A lone tryptophan marks this site: it is the only aromatic residue on a patch otherwise made of aliphatic side chains and charges of both signs. The patch belongs to a Peptidase M15A C-terminal domain-containing protein, and the sequence shown may be just one domain of it. The binder is a 90-residue minibinder. Every structure here is a computer model, and every verdict on binding comes from those models and their interface scores, not from a measurement.

Target sequence: MKTKDSSVETKFHPLLTSLLFSFDAMYRKWGGEITITSGSEHTTRHGKTSLHYATPACAVDTRIWDVIVSKGSLAGTIIHAQEQYEALLVMRDLFCKREGIPSSWIDVILEKDHIHTEYQPKREGS

Starting binder sequence: QATPEDLQELMVEAVDEMEKRLEELYKKNGKVTREEFDEIFSVDNFFKAIEKYAKENGLEITPEQEKRLDKYYDAIVGAIEQQFKEEYLQ

Predicted starting complex, target first:
């Protein structure tokens, strides 16, 4: 796993870090790696109550550029953002099962130019 | 016809079944052979589990969705398999 550049800070909640390693394992099977485009760094791009600004940070944005599969029977296949997102939803659900937490505590959101993932424990009920 | 959300649930159930079979073999035998491990995480077992759960829920999987599942098998099952290989075979 890597950051897009040195401006990205990665001071994440330990559970979010573990989730990112699980996501990265998926990308590595396609022959890529997850690229963090925004993490804990102080910026004016997020709202005041953003989980990016929690201490430690509970949100992360990752790159959704096309992945060209580099190995195996699918070599040369292009994995688009929607397919990356759909696979990450499955990876999130499996991670939550192993951790013993509700999937509703981890939102994975496909946005215009990245996937936003956030960890937020929620009160019981609605 | 299966929705994207239905397909997500089917994949989660299929992989969860693989994980449970692995745990059952380990509990029964105290170890899992490489042959048993590779069979559990095989592409055939992934698609068998998907079809089983789709049938149980009255869902139809389109040819387009089958093509997507091929892409997902390599990445998702491969990543999970690698994590469990380090735990159970080393």
């Amino acid at each position: 796993m890597k950051t897009k550049d040195s401006s990205v800070e990665t001071k994440f909640h330990p559970l979010l870090t573990s989730l990112l390693f699980s996501f990265d394992a998926m990308y590595r099977k396609w022959g890529g790696e997850i690229t963090i485009t925004s993490g804990s760094e102080h910026t004016t791009r997020h709202g005041k109550t953003s989980l990016h600004y929690a201490t430690p940070a509970c949100a992360v944005d990752t790159r959704i550029w096309d992945v060209i599969v580099s190995k195996g029977s699918l070599a040369g296949t292009i994995i688009h953002a929607q397919e990356q997102y759909e696979a990450l939803l499955v990876m999130r659900d499996l991670f939550c099962k192993r951790e013993g937490i509700p999937s509703s505590w981890i939102d994975v959101i496909l946005e215009k130019d990245h996937i936003h993932t956030e960890y937020q424990p929620k009160r019981e009920g609605s | 016809q299966a929705t994207p959300e239905d397909l997500q649930e089917l994949m989660v159930e299929a992989v969860d079944e693989m994980e449970k079979r692995l745990e059952e073999l380990y509990k029964k035998n105290g170890k899992v052979t490489r042959e048993e491990f590779d069979e559990i995480f095989s592409v055939d077992n992934f698609f068998k589990a998907i079809e089983k759960y789709a049938k149980e829920n009255g869902l139809e999987i389109t040819p387009e969705q089958e093509k997507r599942l091929d892409k997902y098998y390599d990445a998702i099952v491969g990543a999970i398999e690698q994590q469990f290989k380090e735990e159970y075979l080393q």

The tryptophan is W30 of the target. Near it on the target lie the nonpolar residues M26, A87, L89, V90, M91 and L94, the acids E83, E86 and D93, and the bases K29, K97 and R98. The starting binder covers this surface with two helices. From helix 1, Q8, M11, V12 and V15 face target residues L89 to K97. From helix 4, R68 and Y72 meet E86, K71 pairs with E83, A75 sits on W30, and I76, A79 and I80 cover nonpolar ground. This design is the first reference.

The first step combines R68K + D70K + D74H, all on helix 4. The result is predicted to bind more weakly than the reference. K68 keeps the salt bridge to target E86, K70 only grazes L74 as D70 did, and H74 still rests on L74. The losses lie further along the helix, where I76 lets go of A87 and I80 of M91 and L94. The swapped side chains do not explain why.

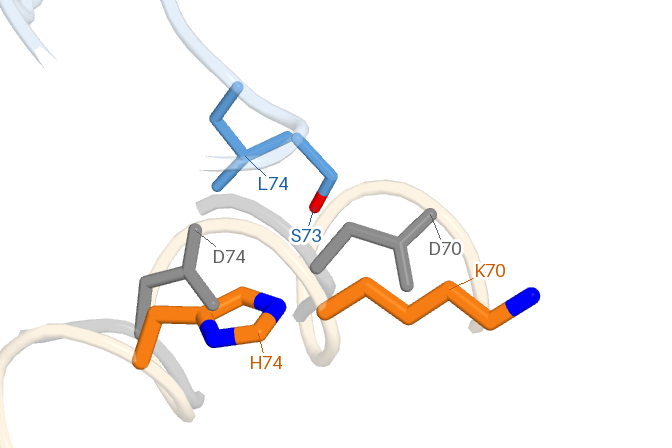
Binder substitutions D74H and D70K near target residues S73 and L74, with old side chains in gray, new ones in orange and the target in blue. Throughout, dashed lines are the polar contacts of just the one model drawn; the text follows the consensus of the predictions, so the two can differ.

The next step pairs V12M on helix 1 with A79W on helix 4. Predicted binding is far weaker. In the reference, V12 lies against target V90, D93 and K97, and A79 against A25. With both substitutions the model settles on no reliable placement, so the new contacts cannot be read. Tryptophan is far larger than alanine, and may simply not fit where A79 sat.

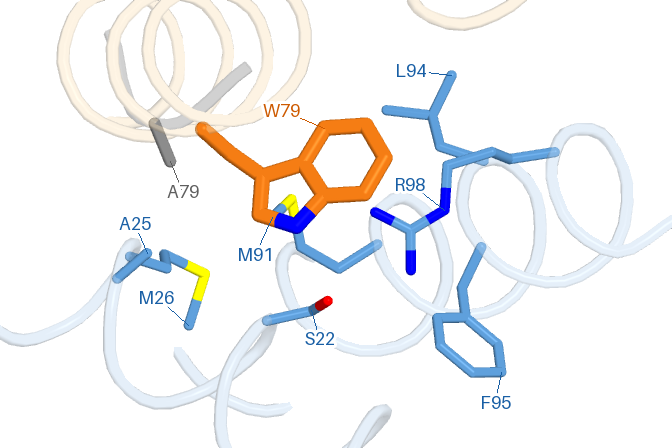
Binder substitution A79W, drawn with target residues A25, M26, M91 and L94 among its neighbors.

A79G + F84S changes two helix 4 positions. The modelled interaction gets much weaker. G79 gives up A25 and just brushes M26, while S84 loses the light touch F84 had on R98. The binder also shifts on the target, and Q8 comes away from V90. Both new side chains offer less nonpolar surface, which may be part of the cost.

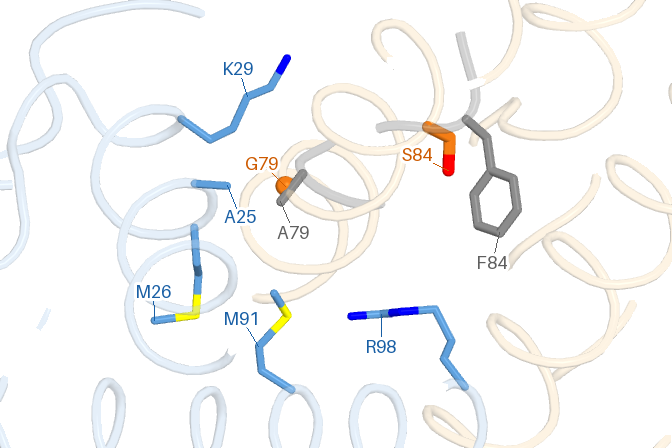
Binder substitutions A79G and F84S, drawn with target residues A25, M26, K29, M91 and R98.

G78Y + A79Q alters two neighbors on helix 4. This version is far inferior by the score. G78 had been only at the edge of K29, and A79 against A25; the new pair gives no dependable pose from which to read replacements. Both side chains are bigger than the ones they replace, so crowding is a reasonable guess.

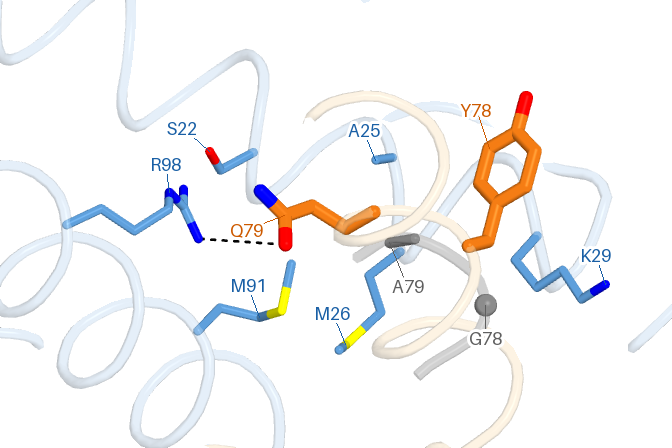
Binder substitutions A79Q and G78Y, drawn with target residues A25, M26, K29 and M91 among their neighbors.

V15I + D16E falls on adjacent positions of helix 1. The pair is predicted to boost binding, and becomes the new reference. I15 stays on target L94, as V15 did. D16 had only skimmed L94 and K97, whereas E16 rests on K97 and forms a salt bridge with it, perhaps because glutamate carries the same charge on a longer side chain. Elsewhere A75 gains K29 and A79 gains M91, while Q8 loses V90 and I80 loses M91 and L94. The two substitutions came together, so neither can claim the gain.

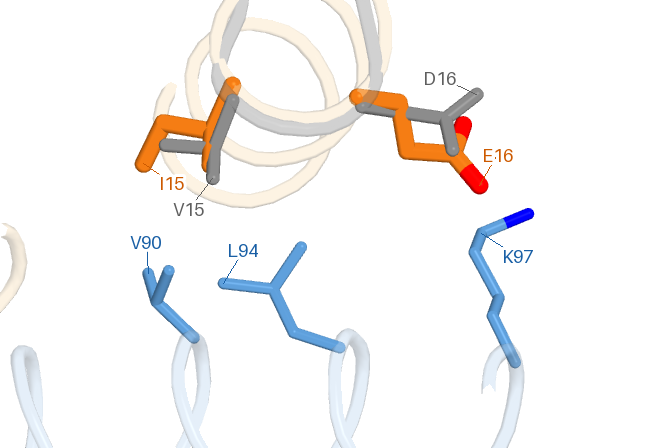
Binder substitutions D16E and V15I, drawn with target residues V90, L94 and K97.

E16D + A75D touches both helices. Against the new reference, it is predicted to diminish binding by a large margin. D16 still lies on K97 but without the salt bridge, though binder E13 now forms one there. D75 keeps K29 and W30 and adds a hydrogen bond to W30, yet it loses M26. K71 also drops its contacts with T77, I78 and I79. One possible cost is a charge placed at position 75, beside nonpolar surface.

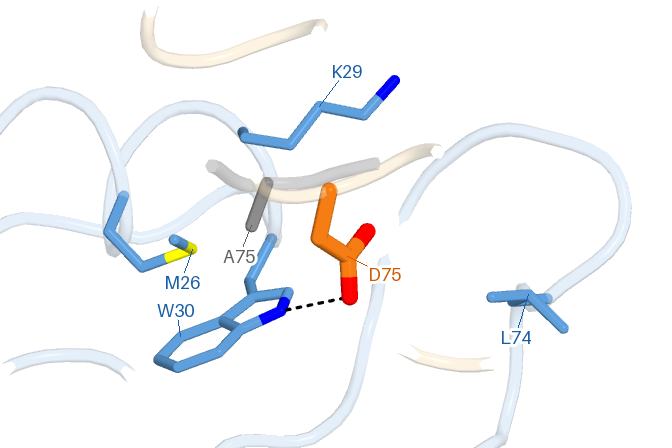
Binder substitution A75D, drawn with target residues M26, K29, W30 and L74.

P4R + Y72L + D74H places one substitution on helix 1 and two on helix 4. Predicted binding is stronger, and this version takes over as the reference. P4 had no lasting contact; R4 now lies on target E86 and forms a salt bridge, as opposite charges would allow. L72 keeps E86 and A87 but gives up W30 and the hydrogen bond Y72 made to E86. H74 settles on L74, where D74 had only skimmed K29 and S73. Around them, the backbone of A75 hydrogen-bonds to W30 and I80 returns to L94, while V12 loses V90 and E19 its salt bridge to R98. The credit belongs to the set.

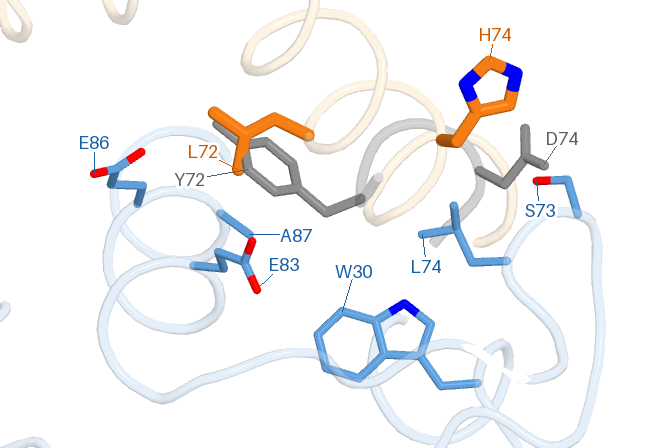
Binder substitutions Y72L and D74H, drawn with target residues W30, L74, E83, E86 and A87 among their neighbors.

I15N + Q83D changes one position on each helix. By the score it is far inferior to the reference. N15 still touches target L94, but a polar side chain is a poorer partner for leucine, which may contribute. D83 trades the hydrogen bond and packing of Q83 on R98 for a salt bridge. Meanwhile L72 comes off E86, and both the A75 backbone hydrogen bond to W30 and the Q82 hydrogen bond to K29 disappear.

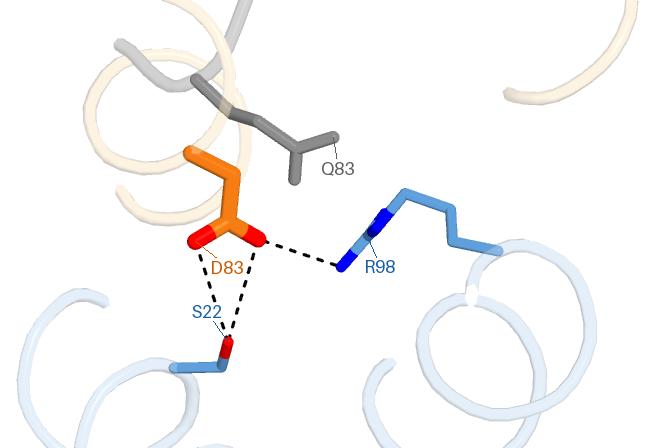
Binder substitution Q83D, drawn with target residues S22 and R98.

N57R + V77L goes to helix 3 and helix 4. Predicted binding is essentially unchanged, and the reference stays. Neither position has a steady target contact before or after, which probably explains the flat result. Small exchanges occur elsewhere: V12 regains V90 and A79 gains M91, while I80 loses L94 and R4 no longer packs against E86.

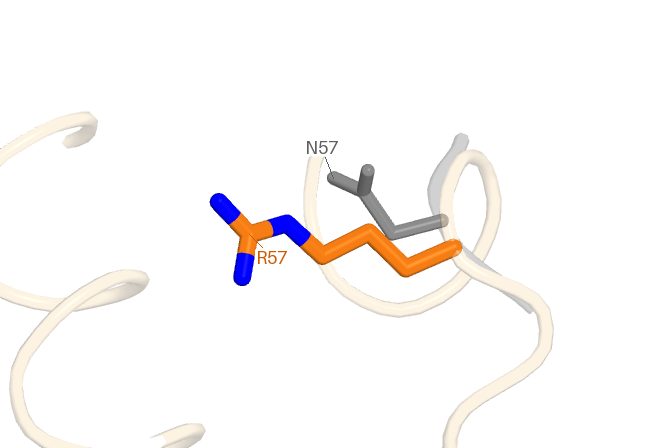
Binder substitution N57R, with no target residue close enough to be drawn.

Q8W + V12L + R68M spans both helices. The trio is predicted to bind much more weakly. W8 keeps the hydrogen bond to target D93 and covers more of L89, V90 and D93. L12 holds D93 but exchanges K97 for L94. At position 68, the reference arginine forms salt bridges with E83 and E86; methionine has no charge to offer them and only grazes E86, a likely part of the loss. M11 also leaves V90. More contact at position 8 does not rescue the set.

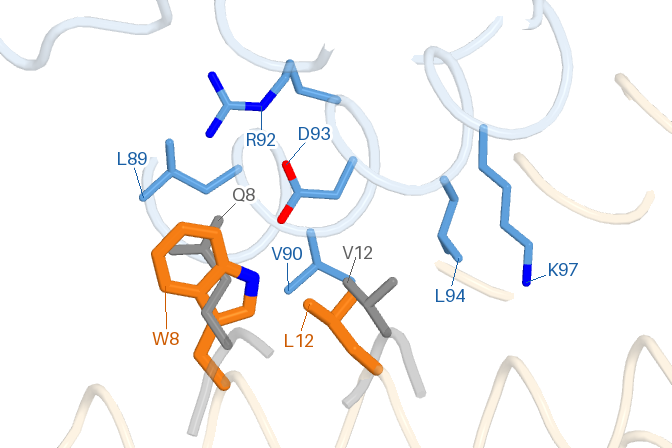
Binder substitutions Q8W and V12L, drawn with target residues L89, V90, D93, L94 and K97 among their neighbors.

E16M + R68K again involves both helices. The score barely separates it from the reference, which is kept. M16 loses the salt bridge to target K97 but lies on both K97 and L94, so nonpolar contact may make up for the missing charge pair. K68 holds E86 and lets go of E83, and E19 picks up a salt bridge with R98.

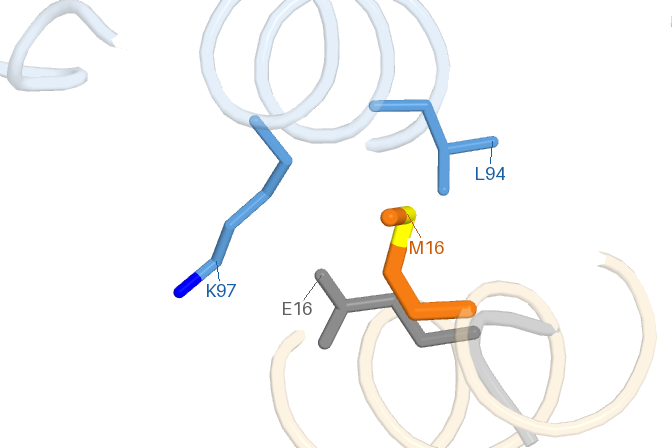
Binder substitution E16M, drawn with target residues L94 and K97.

K71E + I80K + Q83F rewrites three helix 4 positions. The modelled interaction becomes far weaker. In the reference, the K71 side chain hydrogen-bonds to the backbone of target I78 and forms a salt bridge with E83, I80 covers L94, and Q83 holds R98. The new model is too uncertain to show what replaces them. Glutamate at 71 would bring a like charge toward E83, a plausible source of trouble.

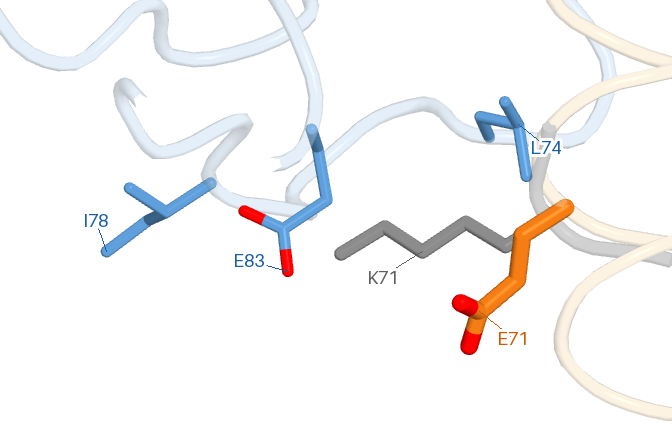
Binder substitution K71E, drawn with target residues L74, I78 and E83.

R4Q + E16K + A75R makes one substitution at each of three contact positions. Together they are predicted to diminish binding. Q4 merely brushes target E86, and K16 stays against K97 without a salt bridge. R75 keeps the W30 contacts, including the backbone hydrogen bond, and spreads onto L74, I79 and E83. Even so, K71 loses I78 and its packing on E83, and M11 loses V90. Lysine facing lysine at K97 is an unfavorable charge match that may weigh on the result.

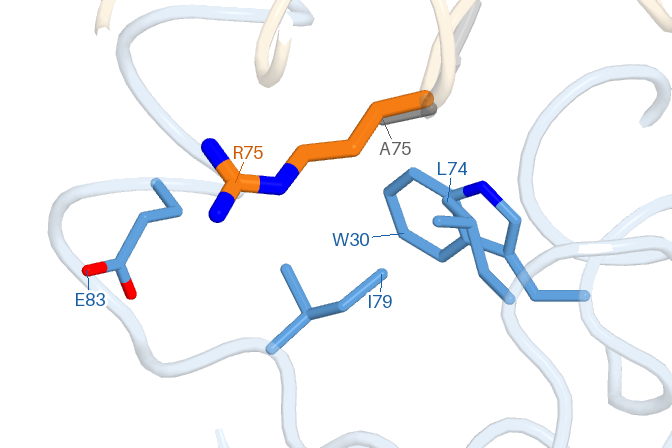
Binder substitution A75R, drawn with target residues W30, L74, I79 and E83.

K71A + A75P + I80K returns to helix 4. Predicted binding drops sharply. A71 reaches nothing on the target, so the links to I78 and E83 are gone; alanine is short and uncharged, which fits that loss. P75 still lies on W30, and on K29 too, but without the backbone hydrogen bond. K80 stays near L94, while Q82 lets go of K29.

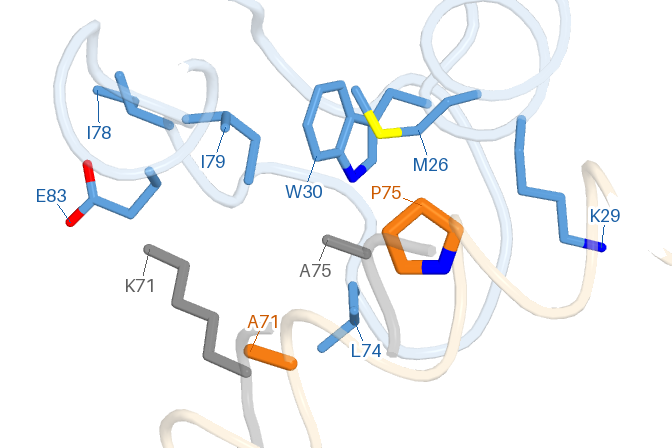
Binder substitutions A75P and K71A, drawn with target residues K29, W30, I78 and E83 among their neighbors.

Q8Y + H74E pairs a helix 1 position with a helix 4 one. The outcome is a much weaker predicted interaction. Y8 exchanges the hydrogen bond to target D93 for one to E86, and lies on E86, L89 and V90. E74 stays on L74 and adds hydrogen bonds to S73. Against these gains, R4 no longer packs on E86, and K71 loses I78 and its packing on E83. The contacts do not settle why the drop is so large.

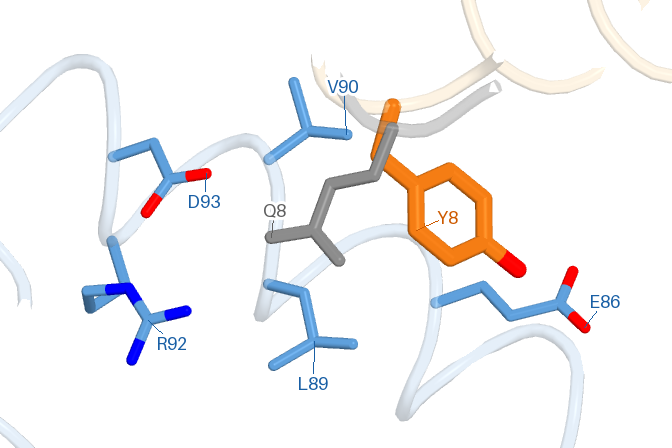
Binder substitution Q8Y, drawn with target residues E86, L89, V90 and D93 among their neighbors.

I15V + R68E + L72F covers both helices. This combination is predicted to bind far more weakly than the reference. V15 remains on target L94. E68 replaces the salt bridges to E83 and E86 with a like charge close to E86, a probable penalty. F72 moves from E86 and A87 to E83, H74 leaves L74, and K71 again loses I78.

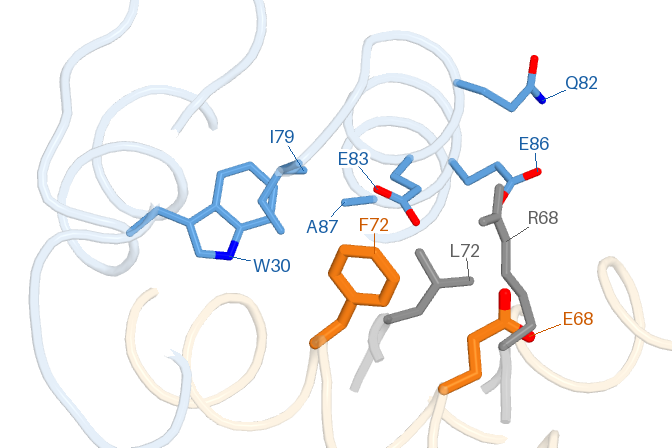
Binder substitutions L72F and R68E, drawn with target residues W30, E83, E86 and A87 among their neighbors.

The best design overall is therefore the reference set by P4R + Y72L + D74H, built on V15I + D16E. It is predicted to bind far more tightly than the starting binder, and its modelled interface is confident.

Best binder sequence: QATREDLQELMVEAIEEMEKRLEELYKKNGKVTREEFDEIFSVDNFFKAIEKYAKENGLEITPEQEKRLDKLYHAIVGAIEQQFKEEYLQ

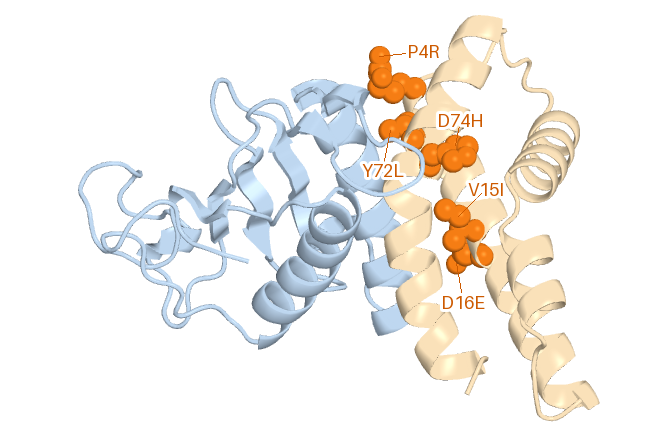
The whole complex of the best design, with the target in pale blue, the binder in pale orange and the side chains that differ from the start as orange spheres.

What does this target want from a binder? The predictions favor two helices that match its charges while covering its nonpolar strip. Since substitutions always came in groups, these lessons describe tendencies, not proven effects of single residues.

Around target E83 and E86, they favor basic side chains. K71 looks central: both sets that removed it fared far worse. At 68, arginine serves well and lysine kept the salt bridge to E86, with mixed results overall, while the sets with methionine or glutamate fell far behind. R4 adds another positive charge near E86.

Facing K97, position 16 suits glutamate; methionine held level in its pair, and the set with lysine lost ground. Next to it, position 15 favors a nonpolar side chain on L94, with isoleucine in the best design. Q8 and V12 are best left alone on present evidence, as larger replacements came only in sets that did much worse.

Under W30 and A25, the predictions favor small alanines at 75 and 79. Every set that changed either one lost predicted binding, whether the newcomer was larger, charged or, at 79, smaller. I80 is best kept nonpolar toward L94, and Q83 kept as the partner of R98. Leucine at 72 belongs to the best design, while phenylalanine appeared in a much weaker set. Histidine at 74 is less clear, having appeared in both a weaker and a stronger combination.

The main things to avoid are acids facing E83 and E86, a base facing K97, and bulk at position 79. Positions 57 and 77, away from the target, seem free to vary, at least for the changes tried.